Interviewer: The target is a CBM6 domain-containing protein from Actinomycetes.

Its sequence is: MINHTPANGGKTVGNIENGDWISFTPYVLGNAKNFTARVSSAGAGGTLEIRSGSPTGRLLGTVTVPVTGDWETFQDVKTTLTKPPTGTTTLSLVFKGGAGALFDVDDFTIGTG

The starting minibinder is: QNLKDYVKLVISFKKSKSKIYTYRPKPISNDPNSAFVLLEEVEDKKAPPLLLEIKASKDSIKIRFLQFH

The two are predicted to dock like this:
Amino acid sequence: MINHTPANGGKTVGNIENGDWISFTPYVLGNAKNFTARVSSAGAGGTLEIRSGSPTGRLLGTVTVPVTGDWETFQDVKTTLTKPPTGTTTLSLVFKGGAGALFDVDDFTIGTG
Amino acid sequence: QNLKDYVKLVISFKKSKSKIYTYRPKPISNDPNSAFVLLEEVEDKKAPPLLLEIKASKDSIKIRFLQFH
Repeated sequence: MINHTPANGGKTVGNIENGDWISFTPYVLGNAKNFTARVSSAGAGGTLEIRSGSPTGRLLGTVTVPVTGDWETFQDVKTTLTKPPTGTTTLSLVFKGGAGALFDVDDFTIGTG
Repeated sequence: QNLKDYVKLVISFKKSKSKIYTYRPKPISNDPNSAFVLLEEVEDKKAPPLLLEIKASKDSIKIRFLQFH
């Protein structure tokens, strides 16, 4: 759920704890090659897994989310995506880490170049 | 990828009730390179909707999470 107002006037996905996830369906990844997320953390930090099919589906990539020092200090984290499926899938973002609040996600970008 | 292709968003947080949102085709943006997509909670249509800003370019799609007032 969105809890914080980032400096650019939008909101973030907040209250993220270990094992939480979000999914988008239907999603066509096509020739997607990379994933970037704008993140912040005054919590534990952690990892963001990018998966296809379901929250337990095939792992396309993983980004590490550092502790940035406060919830309003954002950093881009990026990874390449491994062999995304052709055609229609479910895009799942799965959040992993230690105890308590992990990090916030302001936005994400999926690109081909 | 057409902006309306994002038809359903599922949010599953262990400390809160899982929420399912569906796309409603109503344009609410005057920026030609972006669209705002209103997502309605399926189980509680009186709950505040979730707003996504989707910015498309030649080589990427950016999704930003907003809250509709």

Designer: Every structure and binding outcome here is computed by a model rather than measured.

Interviewer: Can I order the binder with I11->L and I63->N without worrying about losing binding?

Designer: Yes, predicted binding holds about steady, but in a different pose. Binder I11 rests against target I22, while I63 touches target F108 and hydrogen-bonds to its backbone. Neither replacement keeps a lasting contact, so the contacts don't explain the tie. The starting design remains the current lead.

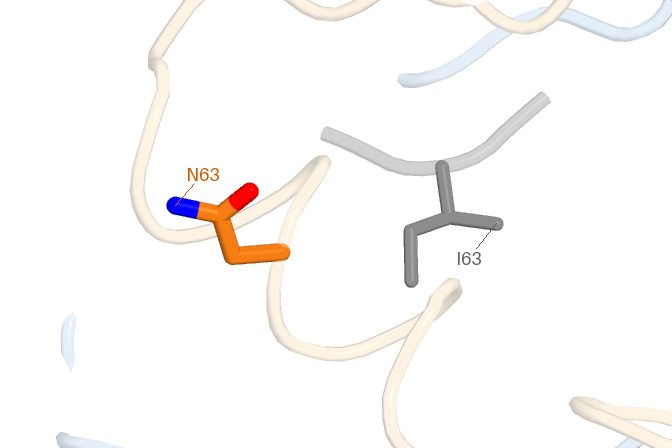
I63->N with the old binder laid onto the new pose, old side chain gray and new orange; target residues, blue in other close-ups, are too distant to draw. The close-ups each come from a single predicted structure, whose polar contacts are dashed; the description keeps to bonds found in a majority of the models.

Interviewer: Does the variant with Y6->W and K8->T hold the target more tightly?

Designer: Seemingly not; its modelled grip stays similar. Loop residue Y6 touches and hydrogen-bonds to target Y27, whereas tryptophan only grazes target T25 and P26. Threonine keeps K8's backbone bond to target T25, a bond that needs no lysine side chain. Neither change is kept.

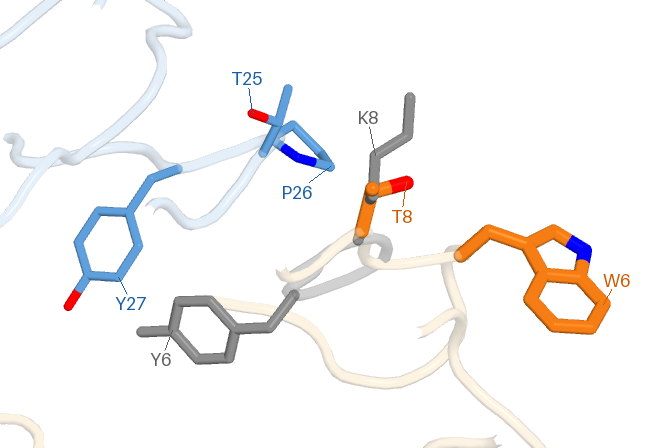
K8->T and Y6->W beside target T25, P26 and Y27.

Interviewer: Do I61->Y and Q67->I, in the fifth strand, impair binding?

Designer: No, predicted binding improves greatly, making this the current lead. Position 61 keeps its backbone bond to target I110, and position 67 eases away from target K11. Meanwhile the first strand slides by two residues: V10 replaces K8 as backbone partner of target T25, L9 reaches target Y27, and I11 reaches target F24. That hydrophobic packing may explain the gain, though neither change can be credited alone.

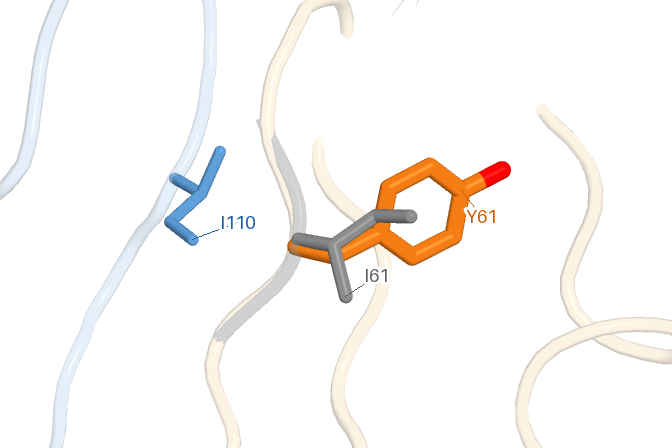
I61->Y beside target I110.

Interviewer: Can I order F13->H with F65->H and expect to keep binding?

Designer: No, predicted binding drops sharply, and no reliable pose emerges. In the current lead, both phenylalanines touch target I22, and F65 also meets target V13, F24 and F108. Histidine is probably too polar for this greasy patch at one or both positions. Both phenylalanines stay.

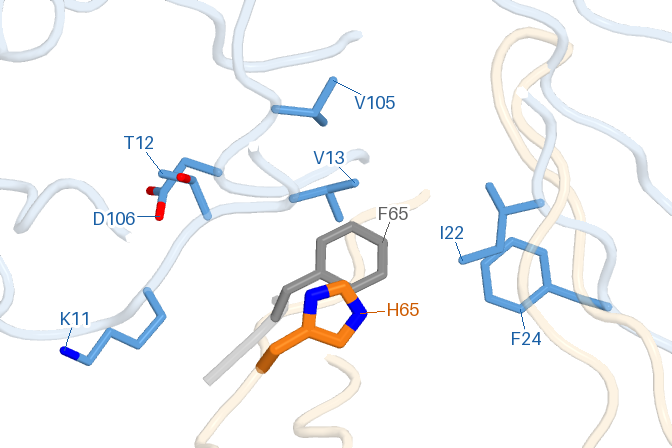
F65->H laid onto the earlier pose, near target V13, I22, F24 and D106.

Interviewer: Do D5->N, E43->D and Y61->I tighten the hold?

Designer: Seemingly yes; computed binding improves, and all three carry forward. N5 brushes target P26, where aspartate had no stable contact, and loop position 43 has none either way. Restored I61 keeps the backbone bond to target I110, so tyrosine appears unnecessary there. Elsewhere, I63 gains target F24, and Y6 moves its hydrogen bond from target Y27 to the backbone of target V28.

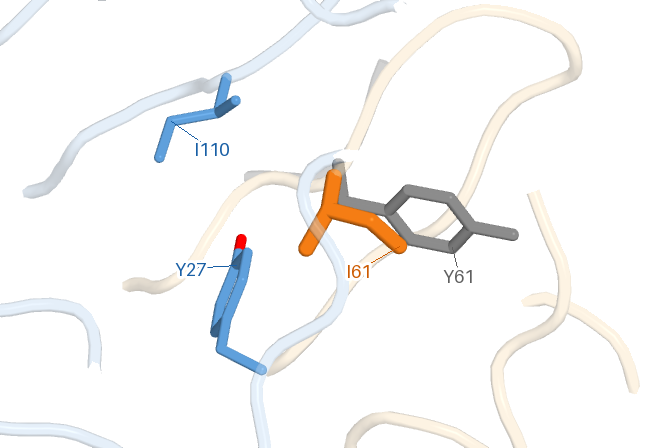
Y61->I beside target Y27 and I110.

Interviewer: Is binding impaired by K8->L, L66->Y and I67->S?

Designer: Yes, severely in the prediction, so they are dropped. Positions 66 and 67 both lose target K11, including L66's backbone bond. L8 pairs with target T25 and V10 with target S23, returning the first strand to its starting alignment. That slip plausibly undoes the earlier gain.

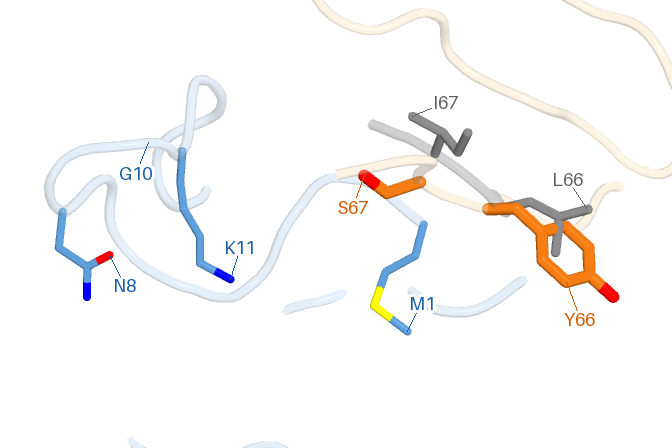
L66->Y and I67->S near target M1, N8, G10 and K11.

Interviewer: Could I order K15->N with D59->T without sacrificing binding?

Designer: No, binding is expected to fall steeply. Loop residue K15 forms a salt bridge with target D20 and hydrogen-bonds to the backbone of target G14 and N15. Shorter, uncharged asparagine only skims target D20. Position 59 keeps its backbone bond to target T112, so losing lysine seems the likelier cause. The current lead stands.

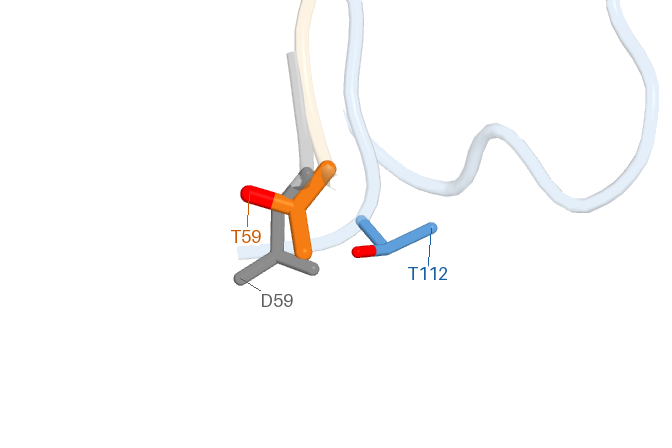
D59->T beside target T112.

Interviewer: Does the variant with I61->N and F68->W grip more tightly?

Designer: Seemingly not; its modelled grip loosens greatly, and it is set aside. Position 61 still pairs with target I110, and position 68 still touches target V13 and I22. However, the first strand slips back to its starting alignment. Either the polar asparagine or the bulkier ring might unsettle the fit.

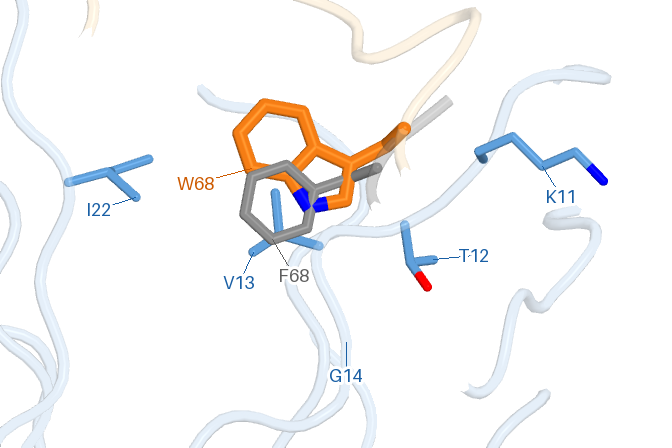
F68->W near target K11, V13 and I22.

Interviewer: Do P27->S and P32->E harm binding?

Designer: No, they improve predicted binding, and both join the current lead. Neither position has a lasting target contact before or after, and K15 loses its salt bridge to target D20, so contacts don't explain the gain. Proline lacks a backbone hydrogen-bond donor, so replacing P27 might help the binder's second strand.

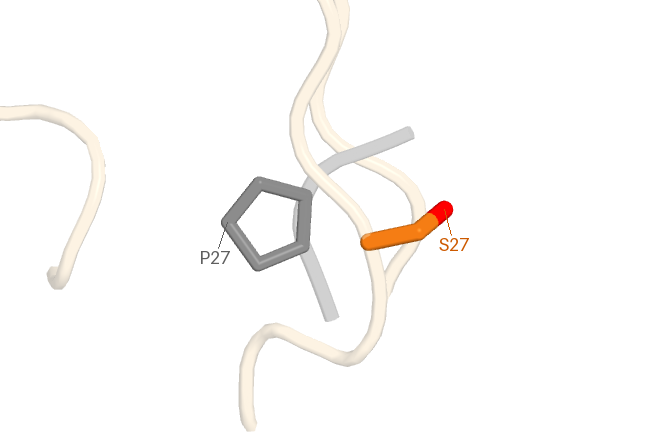
P27->S, with no target residue close enough to draw.

Interviewer: Can I order F13->M and F68->Y without risking binding?

Designer: Yes, predicted binding stays about level, though neither is adopted. Methionine, also hydrophobic, preserves F13's contact with target I22. Tyrosine loses F68's contact with that residue, while K15 regains its salt bridge to target D20. Position 13 apparently can do without a ring.

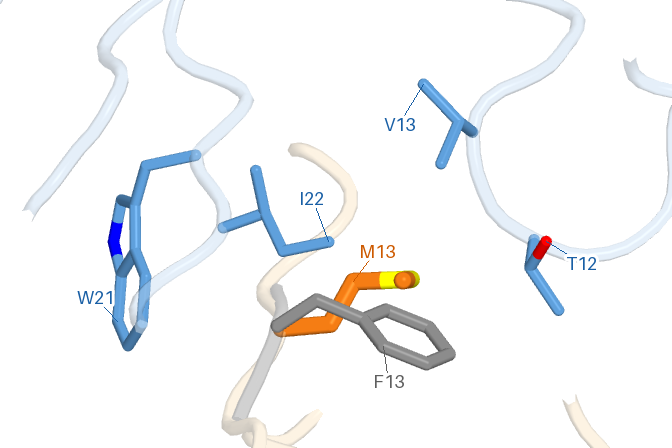
F13->M near target T12, V13, W21 and I22.

Interviewer: Is the hold tighter with I61->L, I63->S and R64->F?

Designer: Seemingly not; the computed hold is far weaker, so none is kept. Backbone bonds to target I110 and F108 survive, but small, polar serine loses I63's contact with target F24. Phenylalanine still touches target D107 without arginine's complementary charge. Either loss could contribute.

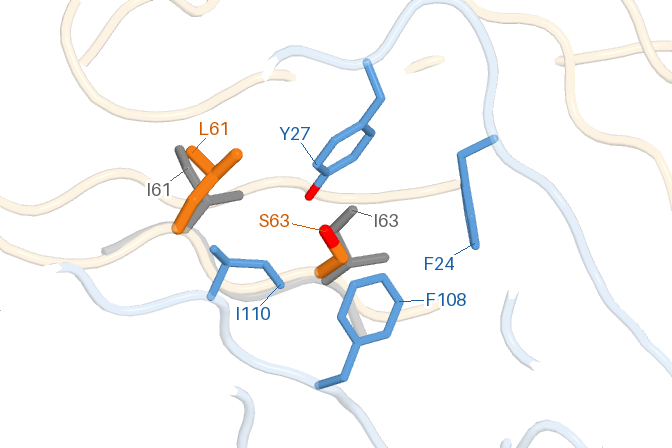
I63->S and I61->L near target F24, Y27, F108 and I110.

Interviewer: Do D59->R, R64->G and F68->M impair binding?

Designer: Yes, predicted binding weakens, and the current lead stays. Position 59 still pairs with target T112, but glycine gives up most of R64's contact with target D107, and methionine loses F68's contact with target I22. Glycine's flexibility may also loosen the strand.

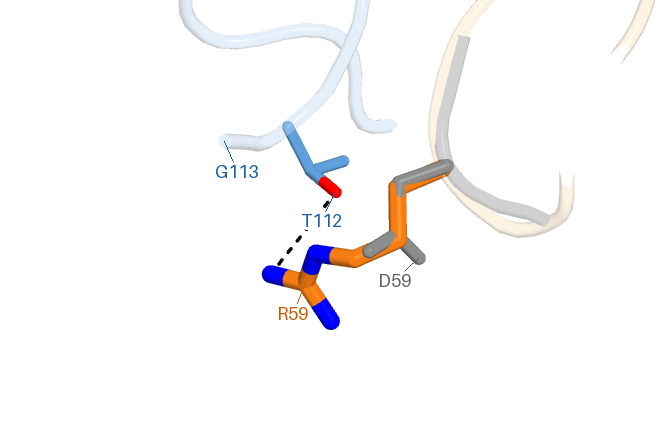
D59->R beside target T112 and G113.

Interviewer: Can I order I20->V with L66->Q and keep binding?

Designer: Yes, binding is expected to stay much the same. Valine lies against target W21 as isoleucine does, and glutamine, like leucine, only brushes target N3. R64 gains a salt bridge to target D106 while F65 loses its backbone bond there. Neither change carries forward.

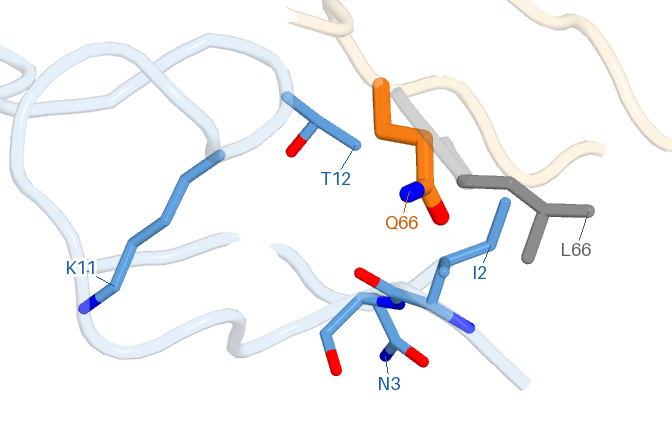
L66->Q, with the old binder laid onto the new pose, near target I2, N3, K11 and T12.

Interviewer: Do S12->V, F13->Y and F68->V give a firmer grip?

Designer: Seemingly not; the modelled grip loosens. V12 retains serine's contacts with target W21 and S23, and Y13 adds a hydrogen bond to the backbone of target T12. But the pose moves: position 68 loses target I22, Y6 loses target Y27, and L9 loses target F24. Those losses probably outweigh the new bond. The current lead is unchanged.

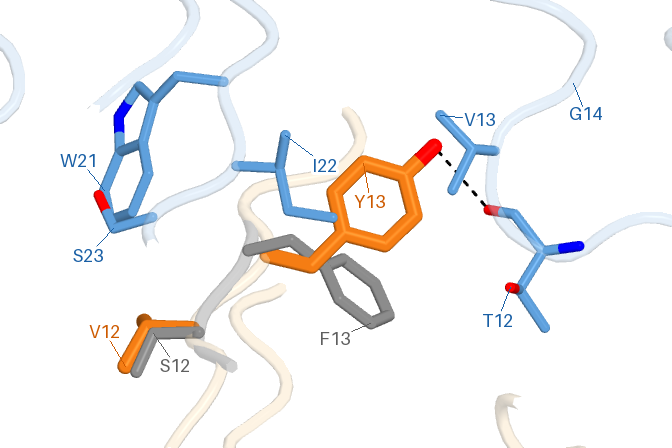
F13->Y and S12->V near target T12, V13, W21, I22 and S23.

Interviewer: Does binding suffer with K62->L and I63->T?

Designer: Yes, heavily in the prediction, so both are discarded. Leucine cannot form K62's salt bridge with target D107. Threonine keeps I63's contacts with target F108 but, like serine, misses target F24. This pose seems to favor charge at 62, hydrophobic bulk at 63, or both.

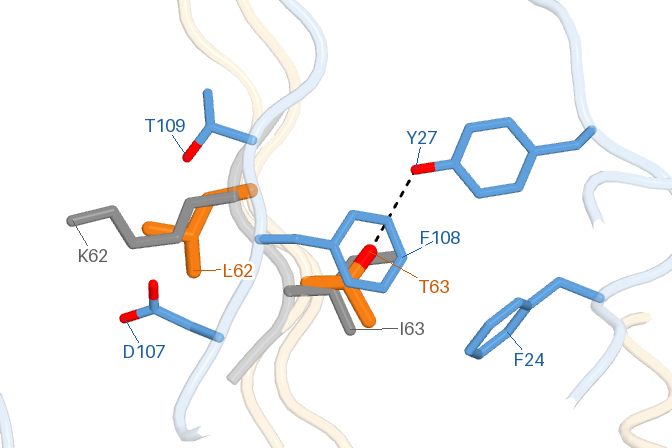
I63->T and K62->L near target F24, D107 and F108.

Interviewer: Could I order V10->T and R64->Q without losing binding?

Designer: Yes, computed binding is about equal, leaving the current lead in place. Threonine, branched like valine, keeps the backbone bond to target T25. Glutamine lies against target D107 as arginine does, suggesting that position 64 needs no charge.

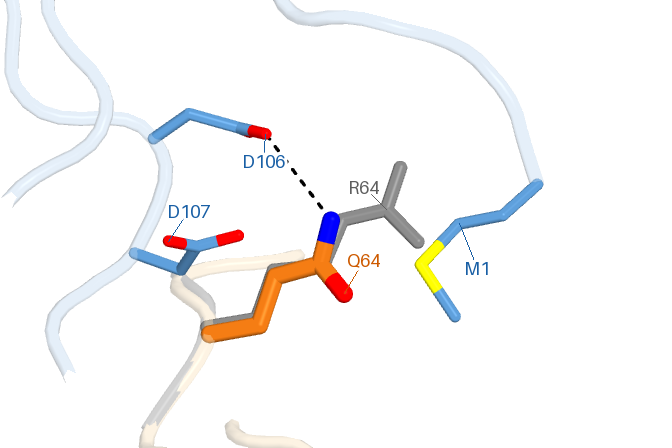
R64->Q near target M1, D106 and D107.

Interviewer: Does the variant with L9->T, I11->Q and K14->R hold on more tightly?

Designer: Seemingly not; its predicted hold weakens, and it is passed over. L9 and I11 together cover target I22, F24 and Y27. Their polar replacements give up that packing, a likely cause of the decline. The strand shifts, with Q11 pairing with target T25, although R14 gains a salt bridge to target D20 that K14 lacks.

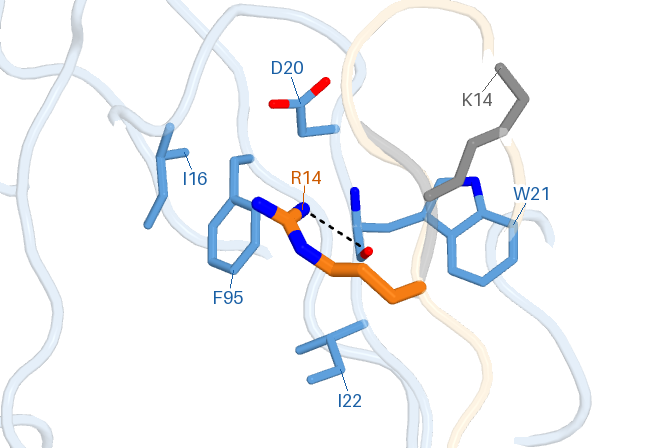
K14->R near target D20, W21 and I22.

Interviewer: Do L9->Y, S60->N and F65->Y impair binding?

Designer: Yes, modelled binding is far weaker, so none is retained. Position 9 still touches target F24 and Y27, and position 60 makes fuller contact with target T109. Y65, however, loses F65's contacts with target F24 and F108 and its backbone bond to target D106. The added hydroxyl may suit that hydrophobic patch poorly, though it isn't tested alone.

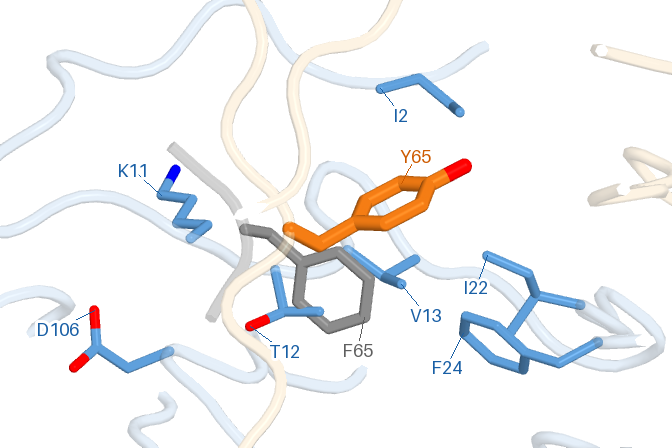
F65->Y near target V13, I22, F24 and D106.

Interviewer: Which design comes out best overall?

Designer: The one carrying D5->N, P27->S, P32->E, E43->D and Q67->I. It is predicted to bind far better than the start, with a confidently modelled interface.

Its sequence is: QNLKNYVKLVISFKKSKSKIYTYRPKSISNDENSAFVLLEEVDDKKAPPLLLEIKASKDSIKIRFLIFH

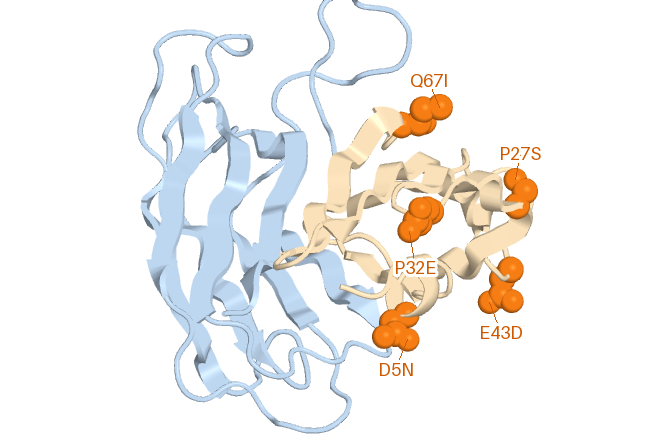
The final complex, target pale blue and binder pale orange, with side chains that differ from the start as orange spheres.

Interviewer: What does this target want from a binder?

Designer: The predictions favor two strands pairing with the target's backbone. Binder V10, S12 and K14 pair with target T25, S23 and W21, while binder I61, I63 and F65 pair with target I110, F108 and D106.

They also favor hydrophobic side chains at binder positions 9, 11, 13, 63 and 65, covering target I22, F24, Y27 and F108, and lysines at 15 and 62 near target D20 and D107. Methionine at 13, threonine at 10 and glutamine at 64 appear tolerated.

Because the changes come in groups, each preference is an inference. Still, the predictions argue against polar groups at 65, small polar residues at 63 in this pose, making 9 and 11 polar together, and changes that slide the first strand back to its starting alignment.